The target was 16S rRNA (guanine(966)-N(2))-methyltransferase RsmD.

Target sequence: MSKNKKNSVKIIGGQWKRRNVSFLDKEGVRPTLGRVRETLFNWLDQDLTSLSCLDLFAGTGAIGFEALSRNASSCLMVEKDRENCENLTKNKETLGATNATIINSTAESFLKKNNEKFDIIFFDPPFSDTDLVKVLPELIQHLVIGGFIYFESDMKYEGSELKVFKSSRAGQVYFYLLTTS

Starting minibinder sequence: SPDTANMTPAEDLARRTARARETTQMYEDAIAKNIADGSPAGKKEVARLRGKFAKRQKRSAKISARLIAEILQ

Predicted complex (target, then binder):
């Protein structure tokens, strides 16, 4: 039996509800909590039809695949770890997620080359890399008018460049929907 | 910023309505700027903005209708 069956998260809603997204048992890899994902997609009103998404720190893919399950038109999943990218590709194939694109890149390198704008950007950097918070204002130029940035952190958001549309806390984790309007 | 985990449907609708008004103004301003530009690129951008704006208005109306139905329960 594959160890991947013990390391999985369930998709909460949409066309792949209750399907598993497997992830590698690697040090420091933790999927976003199911309660946090559920709250986020309640804030986004469940259905992402016609919306394009960017998952800048895809990791396990839990957030990106959830968005696609809820009918997002596309999700670009950026992941720097090659093994995690291979696992994302396997999950994409298993789900038949033809609108998922996996990009093996750092978030910073991707953003320097990117000319697309997204309706929703998922910005969930590893908490150990506090310098990545400086990237947050740069995301504005990659966001459509009226788009949202999902931001998850162990620190409160105190910036002035973005408005807090929704916010909540789960233990020591703060999470937000940020927007320009 | 206040914690929004306990926001009522009425409060949520009010925030979304205010945001929709602001977003509409931003789309109208961007469209006007590209009309004034008048170049082939500007005209192409106007078409793109109008298409995106129409989709966003449809989504906003759907969400508002759902929240209104929830409030009336």
């Amino acid at each position: 039996m594959s160890k991947n069956k013990k390391n999985s998260v369930k998709i909460i809603g949409g066309q792949w509800k209750r399907r598993n997204v497997s992830f590698l048992d690697k040090e420091g890899v933790r999927p976003t909590l199911g309660r946090v994902r559920e709250t986020l997609f309640n804030w986004l009103d469940q259905d992402l039809t016609s919306l394009s998404c960017l998952d800048l720190f895809a990791g396990t893919g839990a957030i990106g695949f959830e968005a696609l399950s809820r009918n997002a038109s596309s999700c670009l999943m950026v992941e720097k770890d090659r093994e995690n990218c291979e696992n994302l590709t396997k999950n994409k194939e298993t789900l038949g997620a033809t609108n998922a694109t996996i990009i093996n890149s750092t978030a910073e390198s991707f953003l320097k080359k990117n000319n697309e704008k997204f309706d929703i950007i998922f910005f969930d950097p590893p908490f150990s890399d506090t310098d990545l918070v400086k990237v947050l204002p740069e995301l504005i130029q990659h966001l459509v008018i009226g788009g949202f940035i999902y931001f998850e952190s162990d620190m409160k958001y105190e910036g002035s460049e973005l408005k807090v549309f929704k916010s909540s806390r789960a233990g020591q984790v703060y999470f937000y929907l940020l927007t320009t309007s | 910023s206040p914690d929004t985990a306990n926001m009522t449907p009425a409060e949520d609708l009010a925030r979304r309505t205010a945001r929709a008004r602001e977003t509409t103004q931003m789309y109208e301003d961007a469209i006007a700027k590209n009309i004034a530009d008048g170049s082939p690129a500007g005209k192409k951008e106007v078409a793109r903005l109008r298409g995106k704006f129409a989709k966003r208005q449809k989504r906003s109306a759907k969400i508002s209708a759902r929240l209104i139905a929830e409030i009336l329960q």

All structures described here, and all gains, losses and ties in binding, were computed rather than measured.

## Mutant 1: T4→Y

As a result of T4→Y, much predicted affinity was lost. In the starting design, the first parent, this loop threonine lay against target K166 and hydrogen-bonded to the backbone of target S167 through both its main chain and its side chain. The mutant could not be placed reliably on the target, suggesting that tyrosine was too bulky for this close pairing.

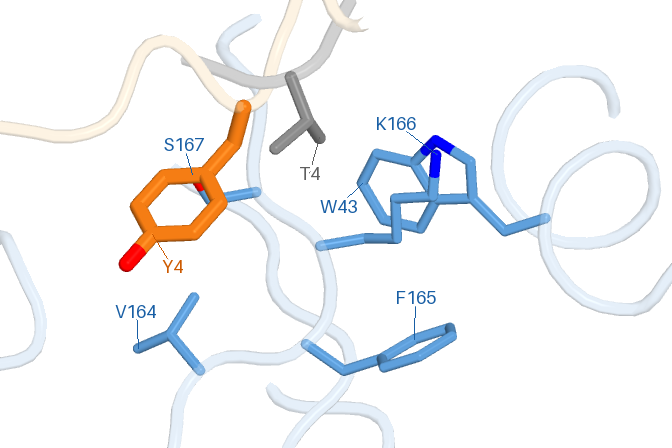
T4→Y near target K166 and S167, with the old side chain gray, the new one orange and target residues blue. These views use one predicted model apiece and draw its polar contacts as dashes; the text counts only contacts that most of the models share.

## Mutant 2: R19→Y

The R19→Y mutant's affinity was estimated to be far lower than the parent's. In helix 1, R19 had rested on target G146, F148 and F165, hydrogen-bonding to T179 and the G146 backbone. Tyrosine may have fitted this site poorly, but no dependable model of the complex emerged to show how.

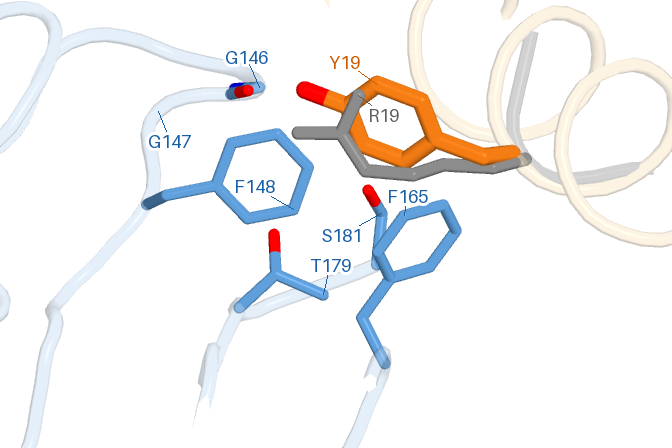
R19→Y, overlaid on the parent's pose, with target G146, F148, F165 and T179.

## Mutant 3: D3→E + D12→I

Relative to the parent, D3→E + D12→I made a much poorer predicted binder. Loop residue D3 had only grazed target S167 and S168, whereas D12 in helix 1 had formed a salt bridge with target K166. The mutant had no well-defined binding position. Loss of the charge pair was a plausible cause, although neither mutation was tested alone.

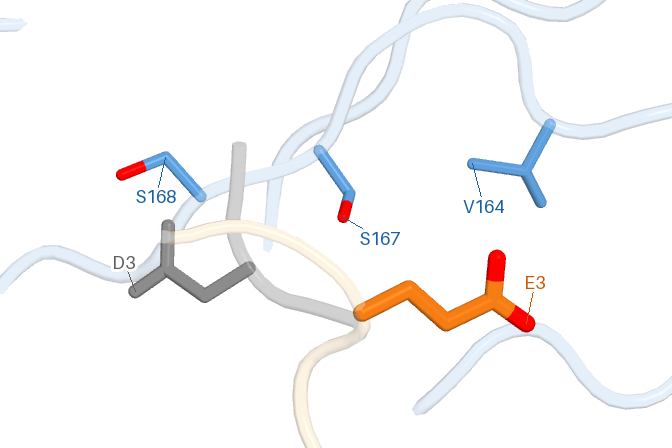
D3→E, overlaid on the parent's pose, beside target S167 and S168.

## Mutant 4: Y27→L

Once Y27→L was introduced, modelled binding became far weaker. Y27 in helix 1 had both leaned on target I145 and hydrogen-bonded to its backbone. Leucine is hydrophobic too, but it is shorter and has no hydroxyl, which may explain why no convincing complex was obtained.

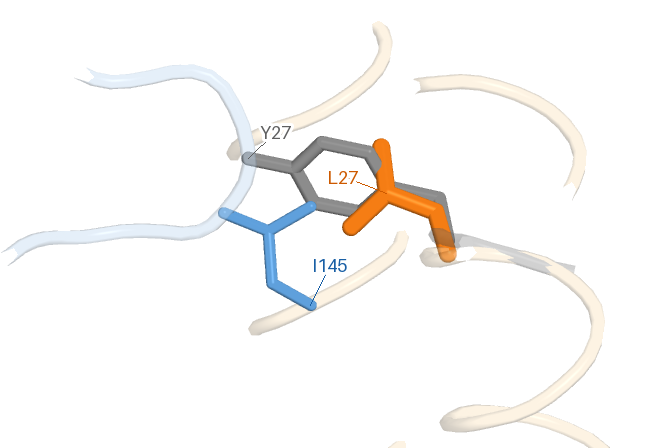
Y27→L, superimposed on the parent's pose, next to target I145.

## Mutant 5: R19→F

With R19→F, the design ranked above the parent in predicted binding and became the new parent. Phenylalanine gave up arginine's hydrogen bonds but packed against target G146, F148, F165 and T179, a partly aromatic patch that probably suited a nonpolar ring. The contrast with tyrosine suggested that a hydroxyl at the ring's tip was poorly accommodated.

Elsewhere, binder A5 gained a backbone hydrogen bond with target S167. Binder S1 and R15 lost their packing on target V164 and F165, respectively, and binder T23 lost its hydrogen bond to target S181.

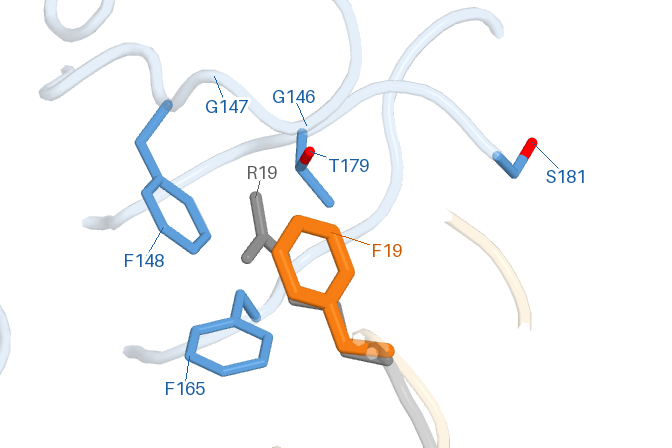
R19→F among target G146, F148, F165 and T179.

## Mutant 6: D12→T + R66→L

D12→T + R66→L brought a large loss of computed affinity. D12 had paired with target K166, and R66 in helix 2 with target D45. Neither uncharged replacement could form a salt bridge, and the mutant's placement became uncertain. This comparison could not apportion the loss between them.

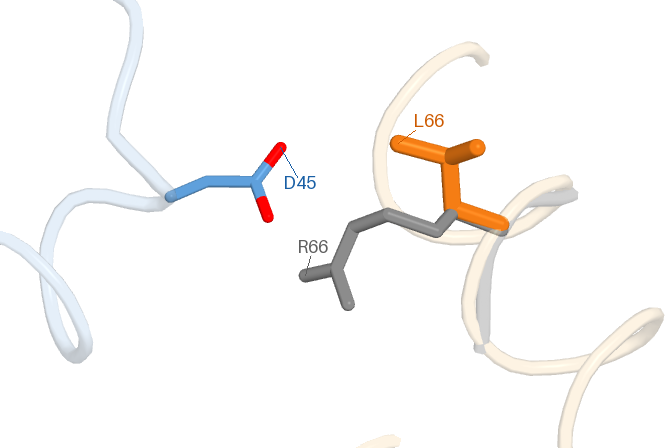
R66→L, overlaid on the parent's pose, near target D45.

## Mutant 7: R59→K

The affinity of R59→K was estimated to fall far below the parent's. From helix 2, R59 had hydrogen-bonded to the backbone of target L44 and D47 and packed against L51. Lysine preserved the charge yet yielded no reliable complex, so the site probably depended on arginine's reach and its branched array of hydrogen-bond donors.

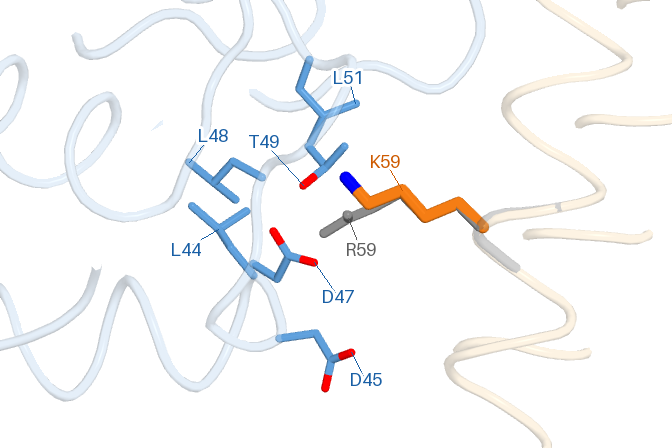
R59→K, superimposed on the parent's pose, with target L44, D47 and L51.

## Mutant 8: A5→S + R16→G

Compared with the parent, A5→S + R16→G was predicted to be a much poorer binder. Loop residue A5 had paired backbone to backbone with target S167. R16 in helix 1 had hydrogen-bonded to the backbone of target W43 and lain against F165, despite the nearby positive charge of target K166. No trustworthy binding arrangement remained. Glycine removed that side chain and may have loosened the helix, though serine could also have contributed.

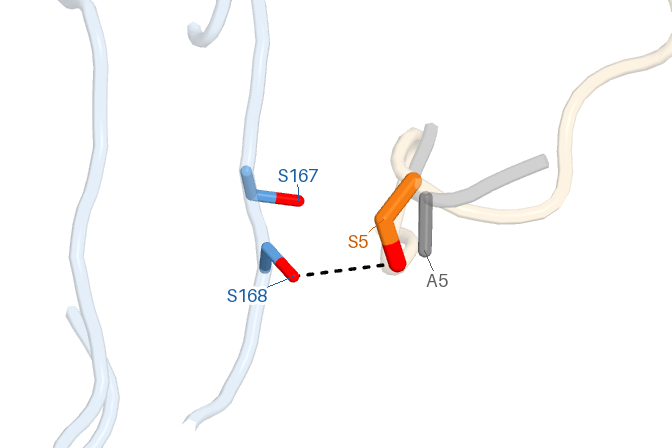
A5→S beside target S167 and S168.

## Mutant 9: R15→L

Once R15→L was introduced, the design became a tighter predicted binder, and the mutation was carried forward. In helix 1, R15 had hydrogen-bonded to the backbone of target V164 and F165. Leucine instead packed against target F165 and K166, and covering nonpolar surface apparently outweighed the lost bonds. Binder S1 regained contact with target V164, while binder A5 lost its bond to target S167 and binder E22 its packing on target S181.

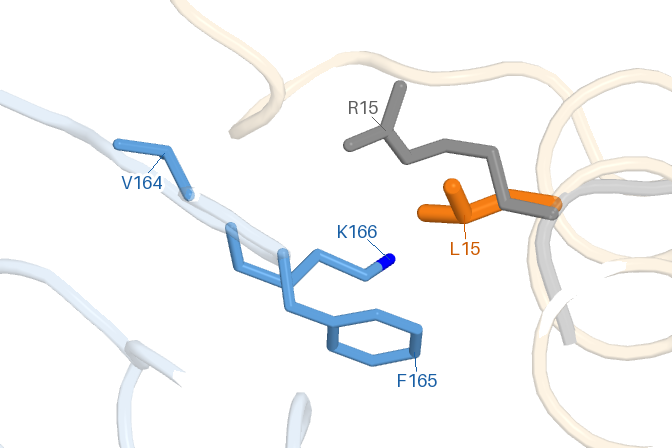
R15→L with target V164, F165 and K166.

## Mutant 10: F19→H

With F19→H, the design likely ranked alongside the parent, and F19 was retained. Histidine kept the packing on target G146, F148, F165 and T179 and added a hydrogen bond to the G146 backbone. Binder T23 and K52 also gained contact with target I145 and V144, respectively. The cost of burying a more polar ring may have offset these additions.

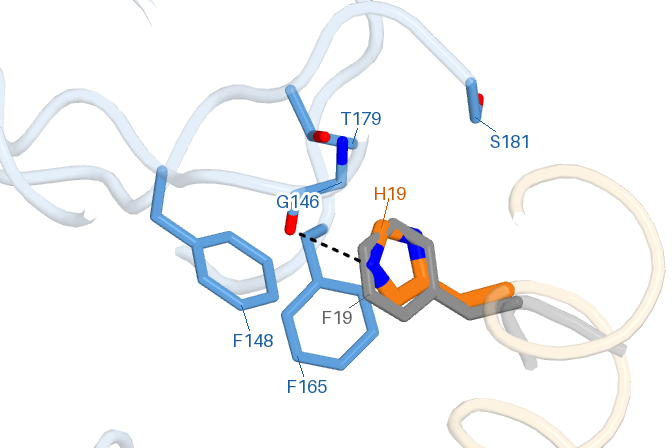
F19→H among target G146, F148, F165 and T179.

## Mutant 11: A5→H

As a result of A5→H, predicted affinity was lost. Alanine had only brushed target S167 and S168, whereas histidine hydrogen-bonded to S168. However, the backbone hydrogen bond between binder P2 and target S167 disappeared, suggesting that the larger residue disturbed the loop's fit along the target strand.

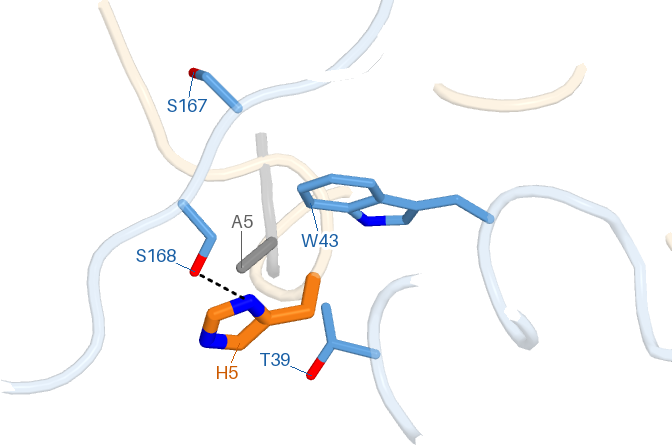
A5→H near target W43, S167 and S168.

## Mutant 12: S1→D

The S1→D mutant's affinity was estimated to be close to that of the parent, which was kept. The N-terminal serine had touched target V164, while aspartate made no persistent contact. That interaction had already come and gone in earlier parents and probably contributed little.

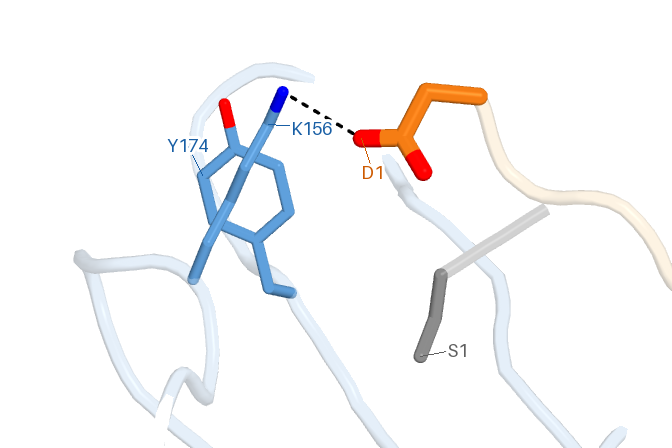
S1→D, with the parent overlaid on the mutant's pose and target K156 and Y174 shown.

## Mutant 13: R59→L + R66→F

Relative to the parent, R59→L + R66→F made a far poorer binder in the predictions. R59 had engaged target L44, D47 and L51, and R66 had paired with target D45. Neither replacement maintained contact. Hydrophobic side chains seemed ill suited to this acidic loop and its exposed backbone, although their separate effects were unresolved.

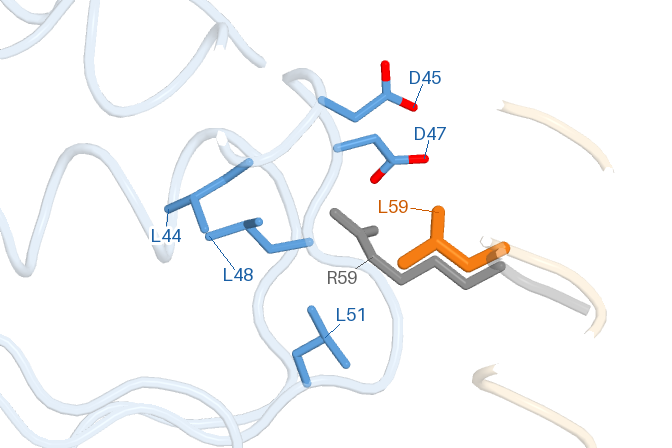
R59→L with target L44, D45, D47 and L51.

## Mutant 14: K52→L + R56→F

Once K52→L + R56→F was introduced into helix 2, modelled binding became tighter, and this mutant became the parent. Both original residues had formed salt bridges with target D119, and R56 had also packed on target G146 and hydrogen-bonded to the backbone of I145 and G146. Now L52 rested against target V144, while F56 only skimmed G146.

In helix 1, F19 and E22 gained packing on target S181, and T23 on target I145, although E22 lost its salt bridge with target K163. Better nonpolar fit across both helices may have compensated for the lost polar contacts, but neither mutation could be credited alone.

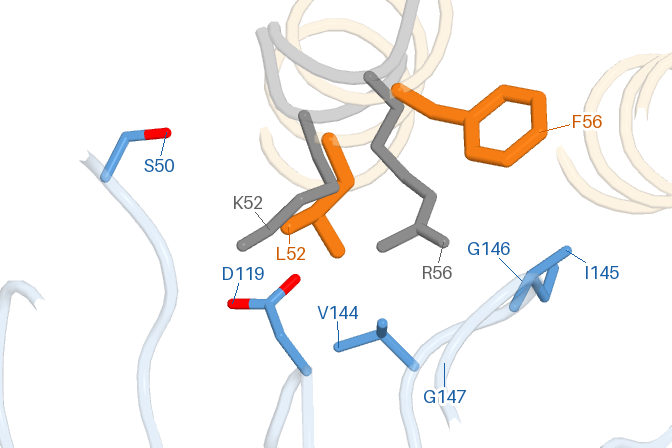
K52→L + R56→F near target D119, V144, I145 and G146.

## Mutant 15: A30→E

With A30→E, the design likely ranked level with the parent and was not carried forward. Alanine in helix 1 had scarcely reached target I145, whereas the longer glutamate packed against it. Bringing a charge near a hydrophobic side chain may have cancelled any benefit.

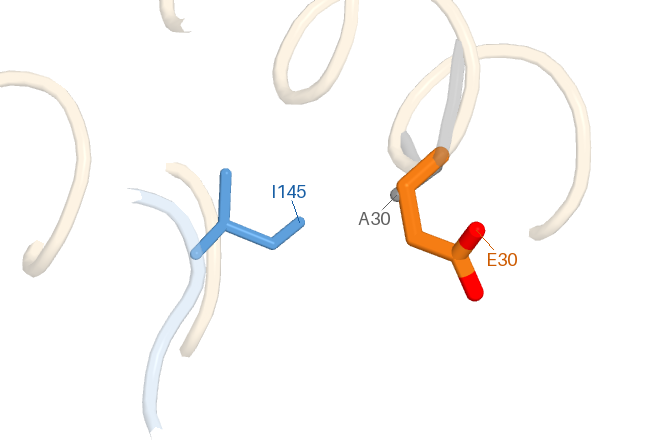
A30→E beside target I145.

## Mutant 16: K55→R

As a result of K55→R, predicted affinity was essentially neither gained nor lost, and lysine stayed. K55 in helix 2 had packed on target S50, hydrogen-bonded to its backbone and formed a salt bridge with target D119. Arginine lost the packing but preserved the polar interactions, which appeared to matter more.

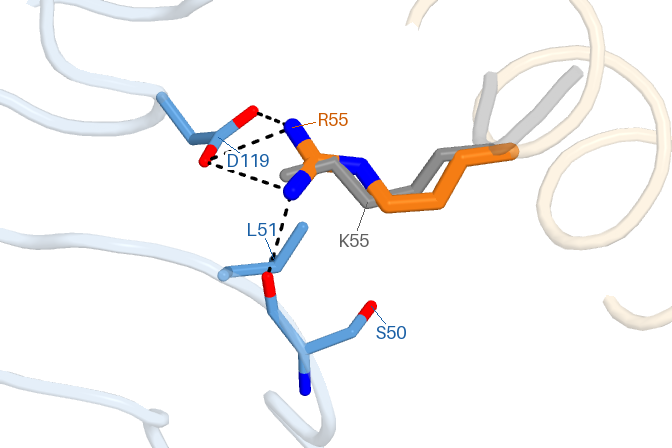
K55→R with target S50 and D119.

## Mutant 17: R66→V

The estimated affinity of R66→V was similar to the parent's, and the parent was retained. Valine gave up the salt bridge with target D45 and made no lasting contact in its place, so that bridge appeared dispensable. This pointed toward D12→T and R59→L as the likelier liabilities in mutants 6 and 13, although those had different parents and different residues at position 66.

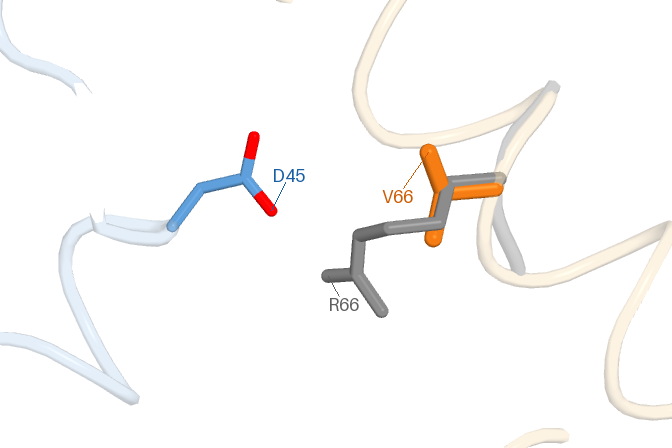
R66→V near target D45.

## Mutant 18: K55→E

Relative to the parent, K55→E was expected to bind far more poorly. Glutamate lost the salt bridge with target D119 and the hydrogen bond to target S50, which it now hardly touched. Binder F19, E22 and T23 also lost contacts with target S181, although E22 regained its bridge to target K163. Since both lysine and arginine served here, repulsion from D119 probably unsettled the interface.

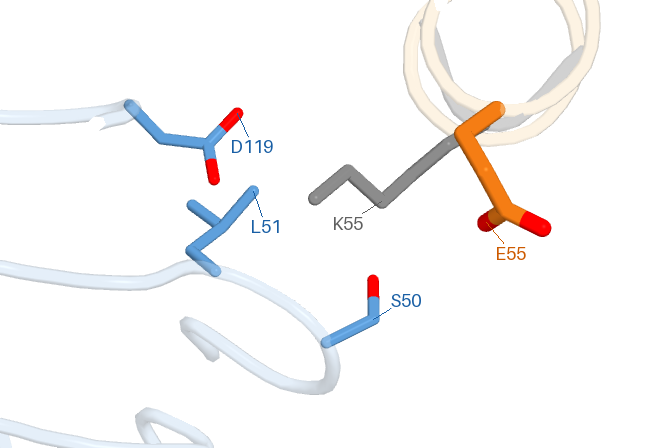
K55→E with target S50 and D119.

## What the predictions favored

The best design overall was mutant 14, which carried R15→L + R19→F + K52→L + R56→F and ranked far above the start in predicted binding.

Final sequence: SPDTANMTPAEDLALRTAFARETTQMYEDAIAKNIADGSPAGKKEVARLRGLFAKFQKRSAKISARLIAEILQ

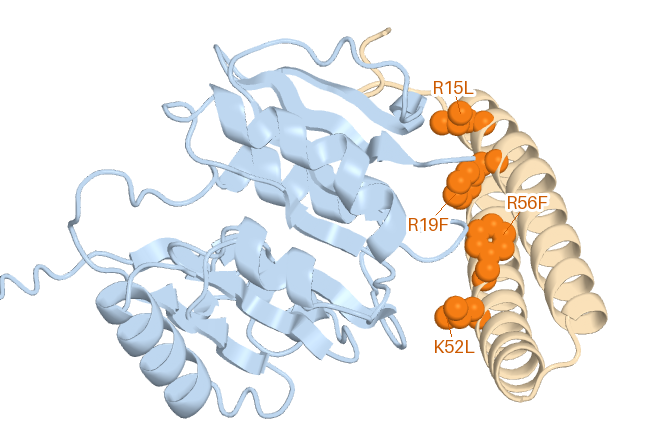
The final complex, with the target pale blue, the binder pale orange and side chains that differ from the start as orange spheres.

The predictions favored a nonpolar center: leucine at binder position 15 against target F165 and K166, and phenylalanine or histidine at 19 against target F148 and F165. Leucine at 52 and phenylalanine at 56 were favored as a pair, near target V144 and G146.

Around that center, they favored specific polar groups on the binder. T4, Y27 and R59 hydrogen-bonded to the target's backbone, and lysine or arginine at 55 paired with target D119. Binder D12 and R16 also seemed worth keeping, although the evidence came only from double mutants. Positions 1, 30 and 66 tolerated the single substitutions tried.

The predictions argued against tyrosine at 4 or 19, histidine at 5, leucine at 27, a negative charge at 55, and even a conservative change to lysine at 59.